# Working the Interface of a Helical Minibinder on a Lipocalin Family Protein

The target is a lipocalin family protein from *Costertonia aggregata*; the sequence may be one domain of it. The binder is a 65-residue minibinder.

Target sequence: MKNIKSTNTMKAYFFGLLFFTMIVQVGCVEDEVLLLDENLLFGNWKVGSKFLVDADDNAVRTSEDNCEFKDSYTFLQDGKLIYEDSVFENGVACGINDEFLTDKGLWHQDDNGDFTFTLFKVDGTSIEIKPKDVYFEFDRFLVIELWKNPNEEGDFVYSQLTLARIE

Starting binder sequence: MVSDEELKEMYEYLLERMPEYRDELIRRYNYVMSLTSKRKKEEAAREKMRFMNLLYALDQARRAQ

The site lies mostly on the target's strands. It mixes greasy residues (Phe51, Val53, Phe138, Phe141) with charged ones (Asp57, Arg61, Lys132, Asp133, Glu137, Arg140, Glu145) and polar ones such as Ser49, Gln160 and Thr162.

The binder meets it with its second and third helices, plus Met1 and a loop residue, Tyr21. On helix 2, Arg28 pairs with the target's Glu137. On helix 3, Met49, Met52 and Asn53 lie over Phe51, while Leu54 and Leu58 reach Phe141.

Every structure here is a model, and every effect on binding is read from a computed interface score, with no laboratory test behind it. Each step changes the parent, meaning the best design so far.

## Step 1: Y21N

What if the loop's aromatic ring becomes a small polar side chain? Predicted affinity holds about level, so the parent stays. Tyr21 packs against the target's Phe138 and Arg140 and hydrogen-bonds to Arg140; Asn21 keeps only the Phe138 contact. The pose shifts, and the binder's Glu20 forms a salt bridge with Arg140, which may offset the loss.

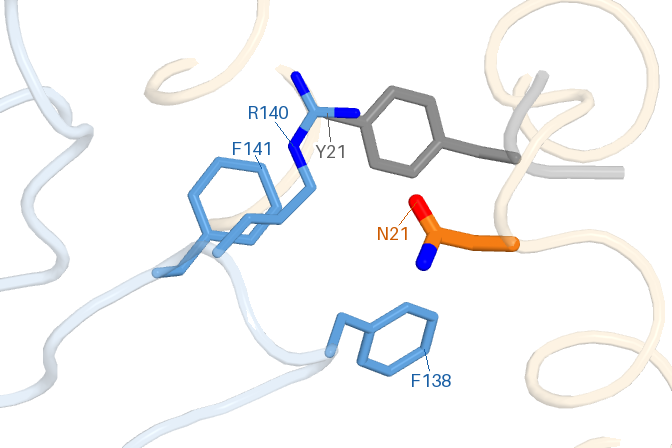
Close-up of Y21N with the target's Phe138, Arg140 and Phe141; the old side chain is gray, the new one orange and the target's residues blue. The close-ups each come from a single predicted structure, whose polar contacts are dashed; a bond that most other predictions lack is treated as absent in the text.

## Step 2: R28M + Y56W

Can helix 2 give up a charge while helix 3 takes a larger ring? The pair is inferior by the score, and the parent is kept. Arg28 forms a salt bridge with the target's Glu137, and Tyr56 packs on Phe51 and Arg61. The model places neither new side chain confidently. Methionine cannot pair with Glu137, a likely cost, but the two substitutions are not separated here.

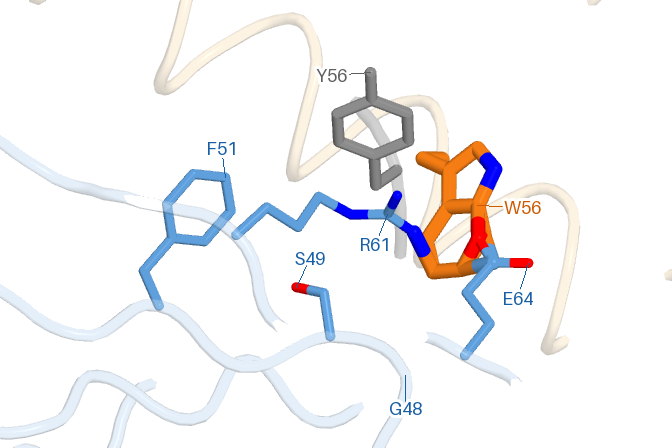
Close-up of Y56W, with the target's Phe51, Arg61 and Glu64 among the residues drawn.

## Step 3: Y21L + N53Y

Does a greasy loop residue work alongside a ring in the middle of helix 3? This double substitution is predicted to bind worse, so the parent remains. In the parent, Asn53 hydrogen-bonds to the target's Ser49, Gln160 and Thr162, and Tyr21 covers Phe138 and Arg140. Neither replacement has a reliable modelled position. Tyrosine may be too bulky for Asn53's polar surroundings, though leucine could share the blame.

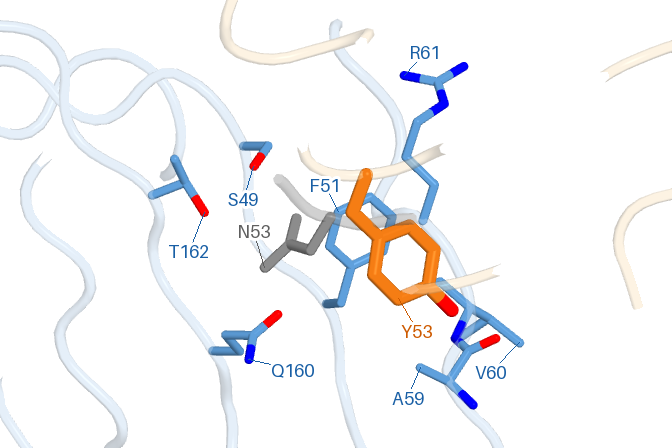
Close-up of N53Y, with the target's Ser49, Phe51, Gln160 and Thr162 among the residues drawn.

## Step 4: Y56D + A61R

What do two new charges do on helix 3, one negative and one positive? The pair is expected to be a much stronger binder, and it becomes the new parent. Asp56 still packs on the target's Phe51 and Arg61, and adds a salt bridge with Arg61. At position 61 of the binder, alanine hardly meets the target, whereas arginine packs on Phe141.

The pose also shifts: Arg50 gains a salt bridge with the target's Asp133, while Gln60 loses its packing on Gly48. Added charge pairing and reach plausibly help, but this step cannot divide the credit.

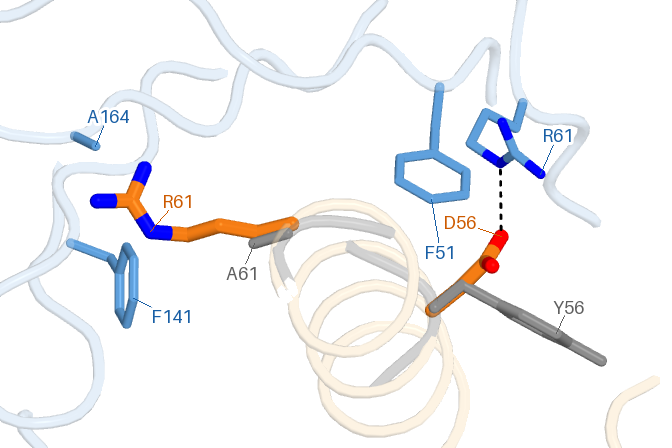
Close-up of Y56D and A61R, the old binder laid onto the new pose, with the target's Phe51, Arg61, Phe141 and Ala164.

## Step 5: L58E

Could an acid at position 58 make use of the target's nearby Arg140? It is computed to be unfavorable, and the parent stands. Leu58 packs on the target's Phe138 and Phe141. Glu58 does form a salt bridge with Arg140, but keeps only the Phe141 packing. The pose shifts as well, and Tyr21 loses its contact with Phe141. A likely reason is that a charged group suits this greasy patch less well than leucine.

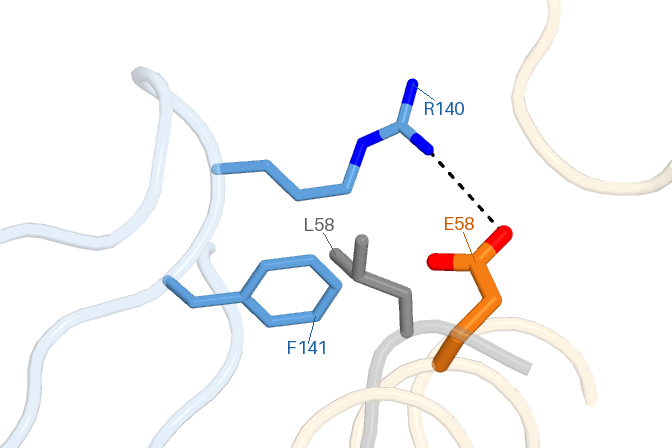
Close-up of L58E, the old binder laid onto the new pose, with the target's Arg140 and Phe141.

## Step 6: E24F + R61Y

Would two aromatic residues do well near the target's own phenylalanines? Predicted affinity falls sharply, and the parent is retained. Glu24 on helix 2 packs on Phe138, and the binder's Arg61 packs on Phe141. Neither new ring settles into a confident position. The step removes two charges at once, which may matter, but nothing shows which substitution does the harm.

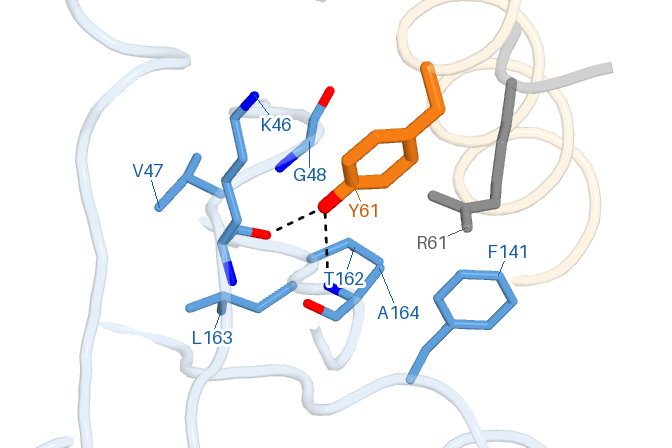
Close-up of R61Y, with the target's Gly48, Phe141, Thr162 and Ala164 among the residues drawn.

## Step 7: D56W

Does position 56 need its negative charge? By the score, tryptophan is on a par with aspartate, and the parent does not change. Trp56 still packs on the target's Phe51 and Arg61, but gives up the salt bridge with Arg61. Its broad ring may make up for the lost charge through packing.

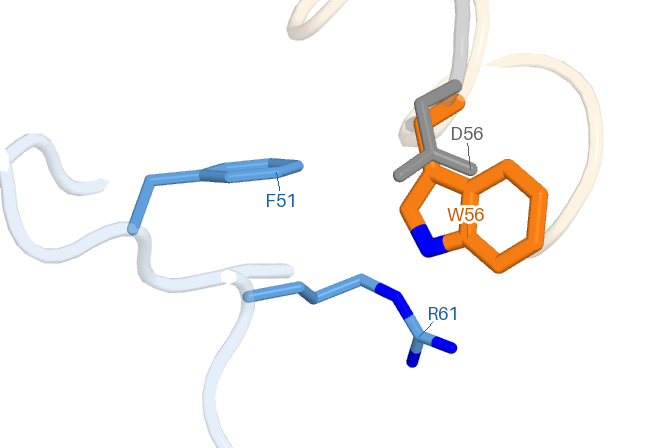
Close-up of D56W with the target's Phe51 and Arg61.

## Step 8: N53D + R61K

How do two modest-looking changes fare, one adding a negative charge and one keeping a positive charge? Together they are predicted to bind far worse, so neither is carried forward. Asn53 packs on the target's Phe51 and hydrogen-bonds to Gln160, while the binder's Arg61 packs on Phe141. Both new side chains lack a dependable placement. Charge at position 53 may be unwelcome beside Phe51, but the effects remain tangled.

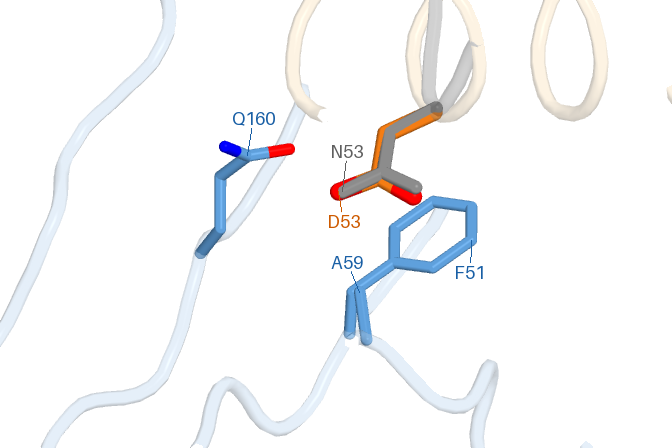
Close-up of N53D, the variant laid onto the parent's pose, with the target's Phe51, Ala59 and Gln160.

## Step 9: L54Y

Is there room for a ring where Leu54 sits? The substitution is computed to be strongly unfavorable, and the parent holds. Leu54, on helix 3, packs on the target's Glu137 and Phe138. The model has no trustworthy position for Tyr54. Tyrosine is larger and more polar than leucine, so a poor fit is a reasonable inference.

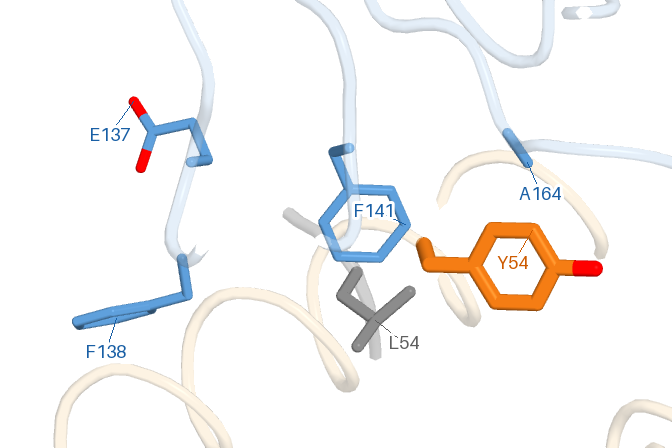
Close-up of L54Y with the target's Glu137, Phe138, Phe141 and Ala164.

## Step 10: R50E

What follows from reversing the charge at position 50? The variant is expected to be a much weaker binder, and the parent stays in place. Arg50 forms salt bridges with the target's Asp133 and Glu145, and also hydrogen-bonds to and packs on Tyr135. Its one awkward neighbor is Lys132, another positive charge. Glu50 has no confident modelled position, but its negative charge would probably be repelled by the two acids.

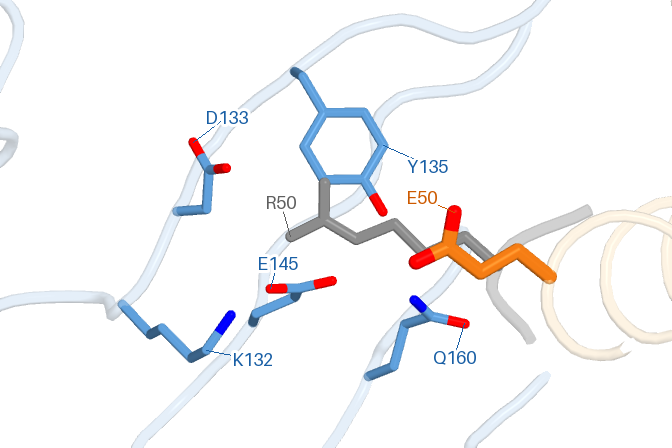
Close-up of R50E, with the target's Lys132, Asp133, Tyr135 and Glu145 among the residues drawn.

## Step 11: R28M

What does R28M do by itself in the current parent? It is far inferior by the score, and arginine is kept. Arg28 pairs with the target's Glu137 and packs on Phe138. Met28 cannot be placed with confidence. Methionine could still offer greasy contact, but no charge, so the lost pairing with Glu137 is the likeliest cost.

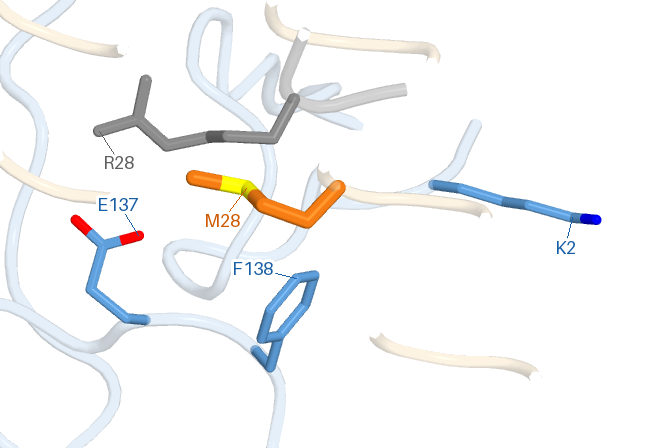
Close-up of R28M with the target's Lys2, Glu137 and Phe138.

## Step 12: D56E

Can position 56 keep its charge on a slightly longer side chain? Predicted affinity drops by a large margin, leaving the parent as it was. Asp56 packs on the target's Phe51 and forms a salt bridge with Arg61, a pairing glutamate could in principle make too. The model gives Glu56 no confident position. The contacts do not explain the result, and size alone is a poor answer, since the larger tryptophan scores level here.

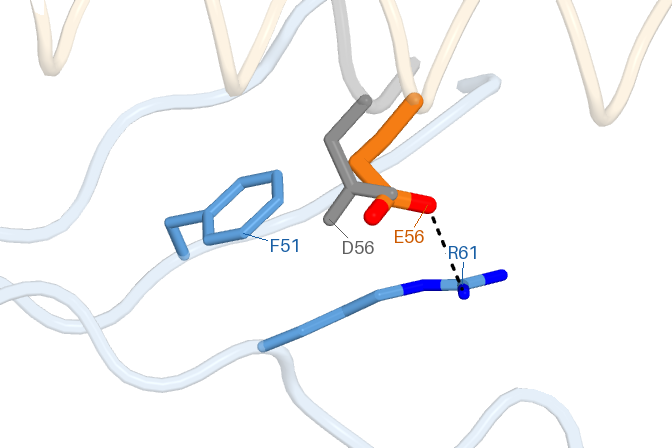
Close-up of D56E with the target's Phe51 and Arg61.

## Step 13: M1I + R27I

Do isoleucines suit the first residue and the exposed-looking position 27? The pair is predicted to bind much worse, and the parent is kept. Met1 hydrogen-bonds to the target's Asn58 through its backbone, which isoleucine also has. Arg27 makes no steady contact with the target. Neither isoleucine is placed reliably, and the contacts leave the size of the drop unexplained.

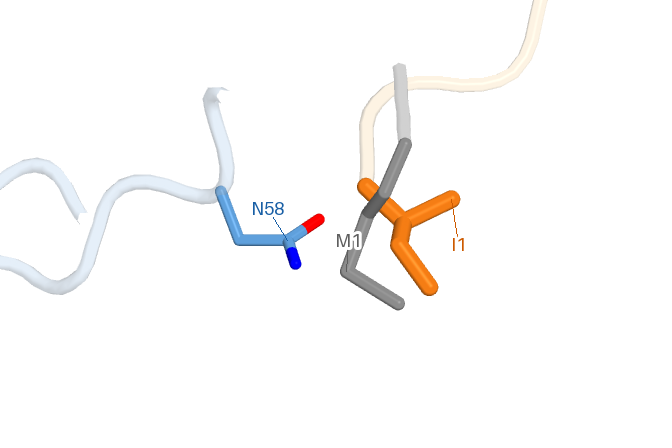
Close-up of M1I with the target's Asn58.

## Step 14: R61V

Will a compact greasy residue serve at position 61? It is expected to be a far weaker binder, so arginine remains. The binder's Arg61 packs on the target's Phe141, while Val61 has no confident placement. Valine is much shorter and uncharged, so it probably cannot cover Phe141 in the same way.

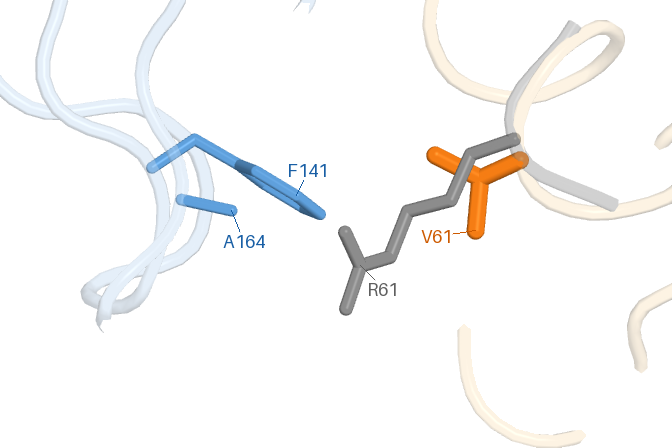
Close-up of R61V, the variant laid onto the parent's pose, with the target's Phe141 and Ala164.

## Step 15: M49S

What if Met49 is traded for a small polar residue? The score puts serine far below the parent, which carries on. Met49 packs on the target's Val53, Asp57 and Ala59. Ser49 instead hydrogen-bonds to the backbone of Asp57. Elsewhere Met52 gains packing on Phe51, but Tyr21 loses Phe141 and Arg46 loses its salt bridge with Asp57. The small side chain likely leaves too little greasy contact.

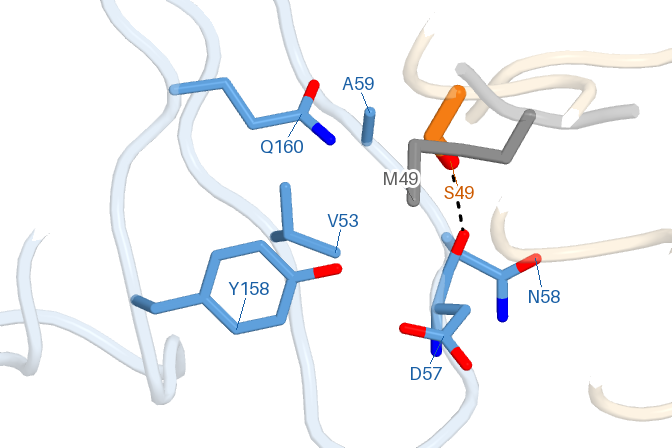
Close-up of M49S, with the target's Val53, Asp57, Asn58 and Ala59 among the residues drawn.

## Step 16: M49Q + Q60R

Could a longer polar residue stand in for Met49 while position 60 gains a positive charge? The combination is computed to be highly unfavorable, and the parent is unchanged. Gln60 hydrogen-bonds to the target's Arg61 and Glu64, and Met49 fills the area around Val53. Neither new side chain is modelled confidently. Loss of greasy surface at position 49 may contribute, but Q60R could be costly too.

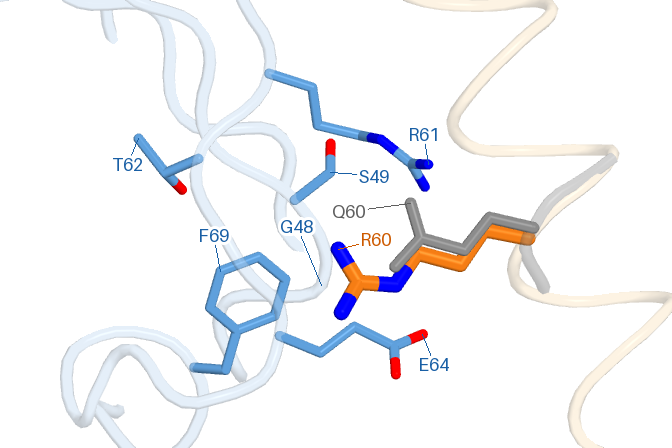
Close-up of Q60R, with the target's Gly48, Arg61, Glu64 and Phe69 among the residues drawn.

## Step 17: Y21F

Does the loop's ring need its hydroxyl group? Without it, the design is superior by the score, and Y21F joins the parent. Both rings pack on the target's Phe138, Arg140 and Phe141; only tyrosine also hydrogen-bonds to Arg140. Phenylalanine's less polar ring may simply suit these greasy neighbors better.

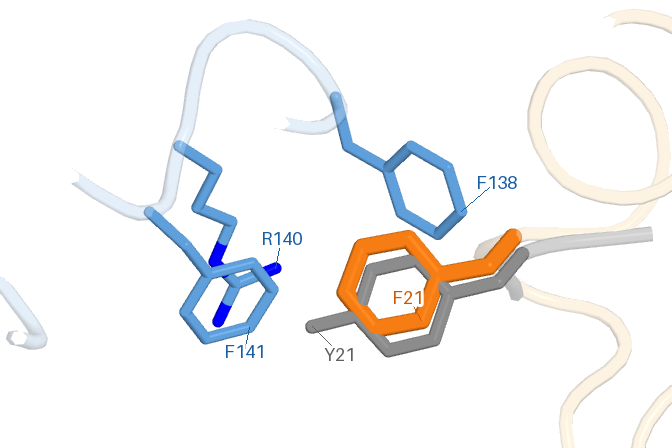
Close-up of Y21F with the target's Phe138, Arg140 and Phe141.

## Step 18: R50K + L54G

Can lysine replace Arg50 while Leu54 is cut back to glycine? The pair is predicted to bind far worse, and it is set aside. Lys50 keeps packing on the target's Tyr135 but loses the salt bridges with Asp133 and Glu145. Arg46 picks up both acids, yet the score does not recover. Gly54 hardly meets Phe138, and its missing side chain is a probable cost, though its share is unknown.

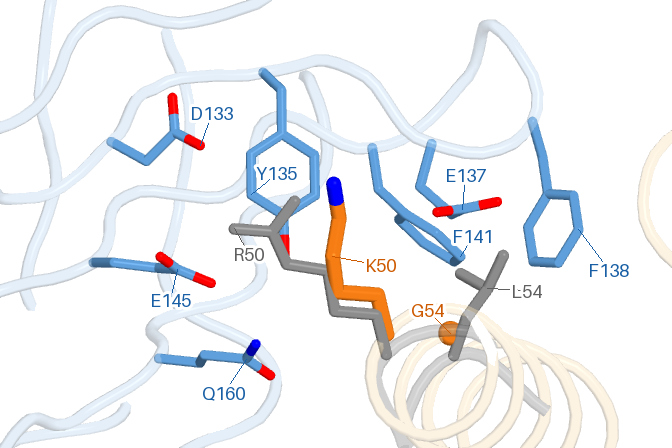
Close-up of R50K and L54G, with the target's Asp133, Glu137, Phe138 and Glu145 among the residues drawn.

## Step 19: A45S

What does one added hydroxyl do at position 45? Predicted affinity is essentially unchanged, and the parent keeps its alanine. Both Ala45 and Ser45 only graze the target's Asp57, so a small polar change at the edge of the contact has little to act on.

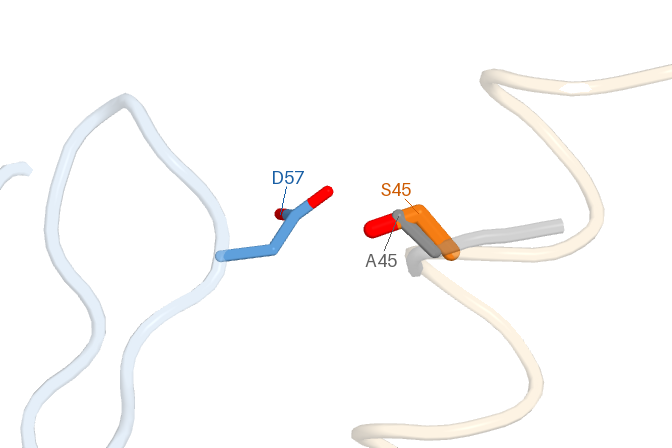
Close-up of A45S with the target's Asp57.

## The best design: Y21F + Y56D + A61R

The best design overall is the parent from step 17, which is predicted to bind far better than the starting binder.

Final binder sequence: MVSDEELKEMYEYLLERMPEFRDELIRRYNYVMSLTSKRKKEEAAREKMRFMNLLDALDQRRRAQ

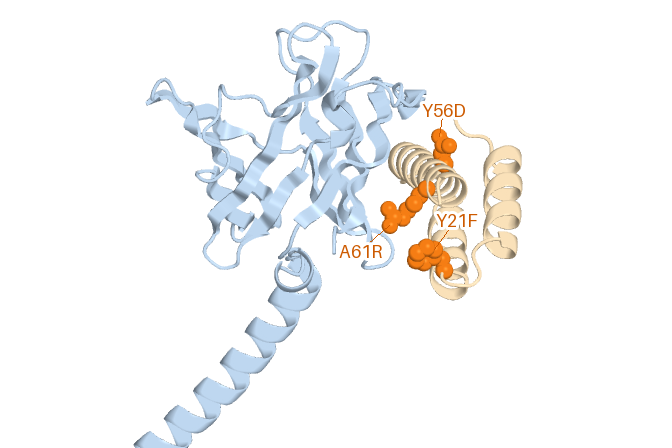
The whole final complex, with the target in pale blue, the binder in pale orange and the side chains that differ from the start as orange spheres.

## What this target wants from a binder

The predictions favor greasy side chains where helix 3 and the loop cover the target's phenylalanines. Leucine is preferred to glutamate at position 58 and to tyrosine at 54, and methionine to serine at 49. At position 21, phenylalanine scores above tyrosine, although asparagine matched tyrosine in the starting design.

They also favor positive charge facing the target's acids: Arg28 toward Glu137, and Arg50 toward Asp133 and Glu145. Methionine at 28 and glutamate at 50 are both costly. Whether lysine could serve at 50 stays open, because it was tried only with L54G.

At position 61, arginine is clearly favored over valine; tyrosine and lysine failed only in pairs. Position 56 accepts aspartate or tryptophan but not glutamate, for no clear reason. Asn53 is best left alone for now, since both of its replacements came with a second substitution.

What the predictions advise against is putting acids beside the target's acids or its greasy patch, and trimming the side chains that fill that patch.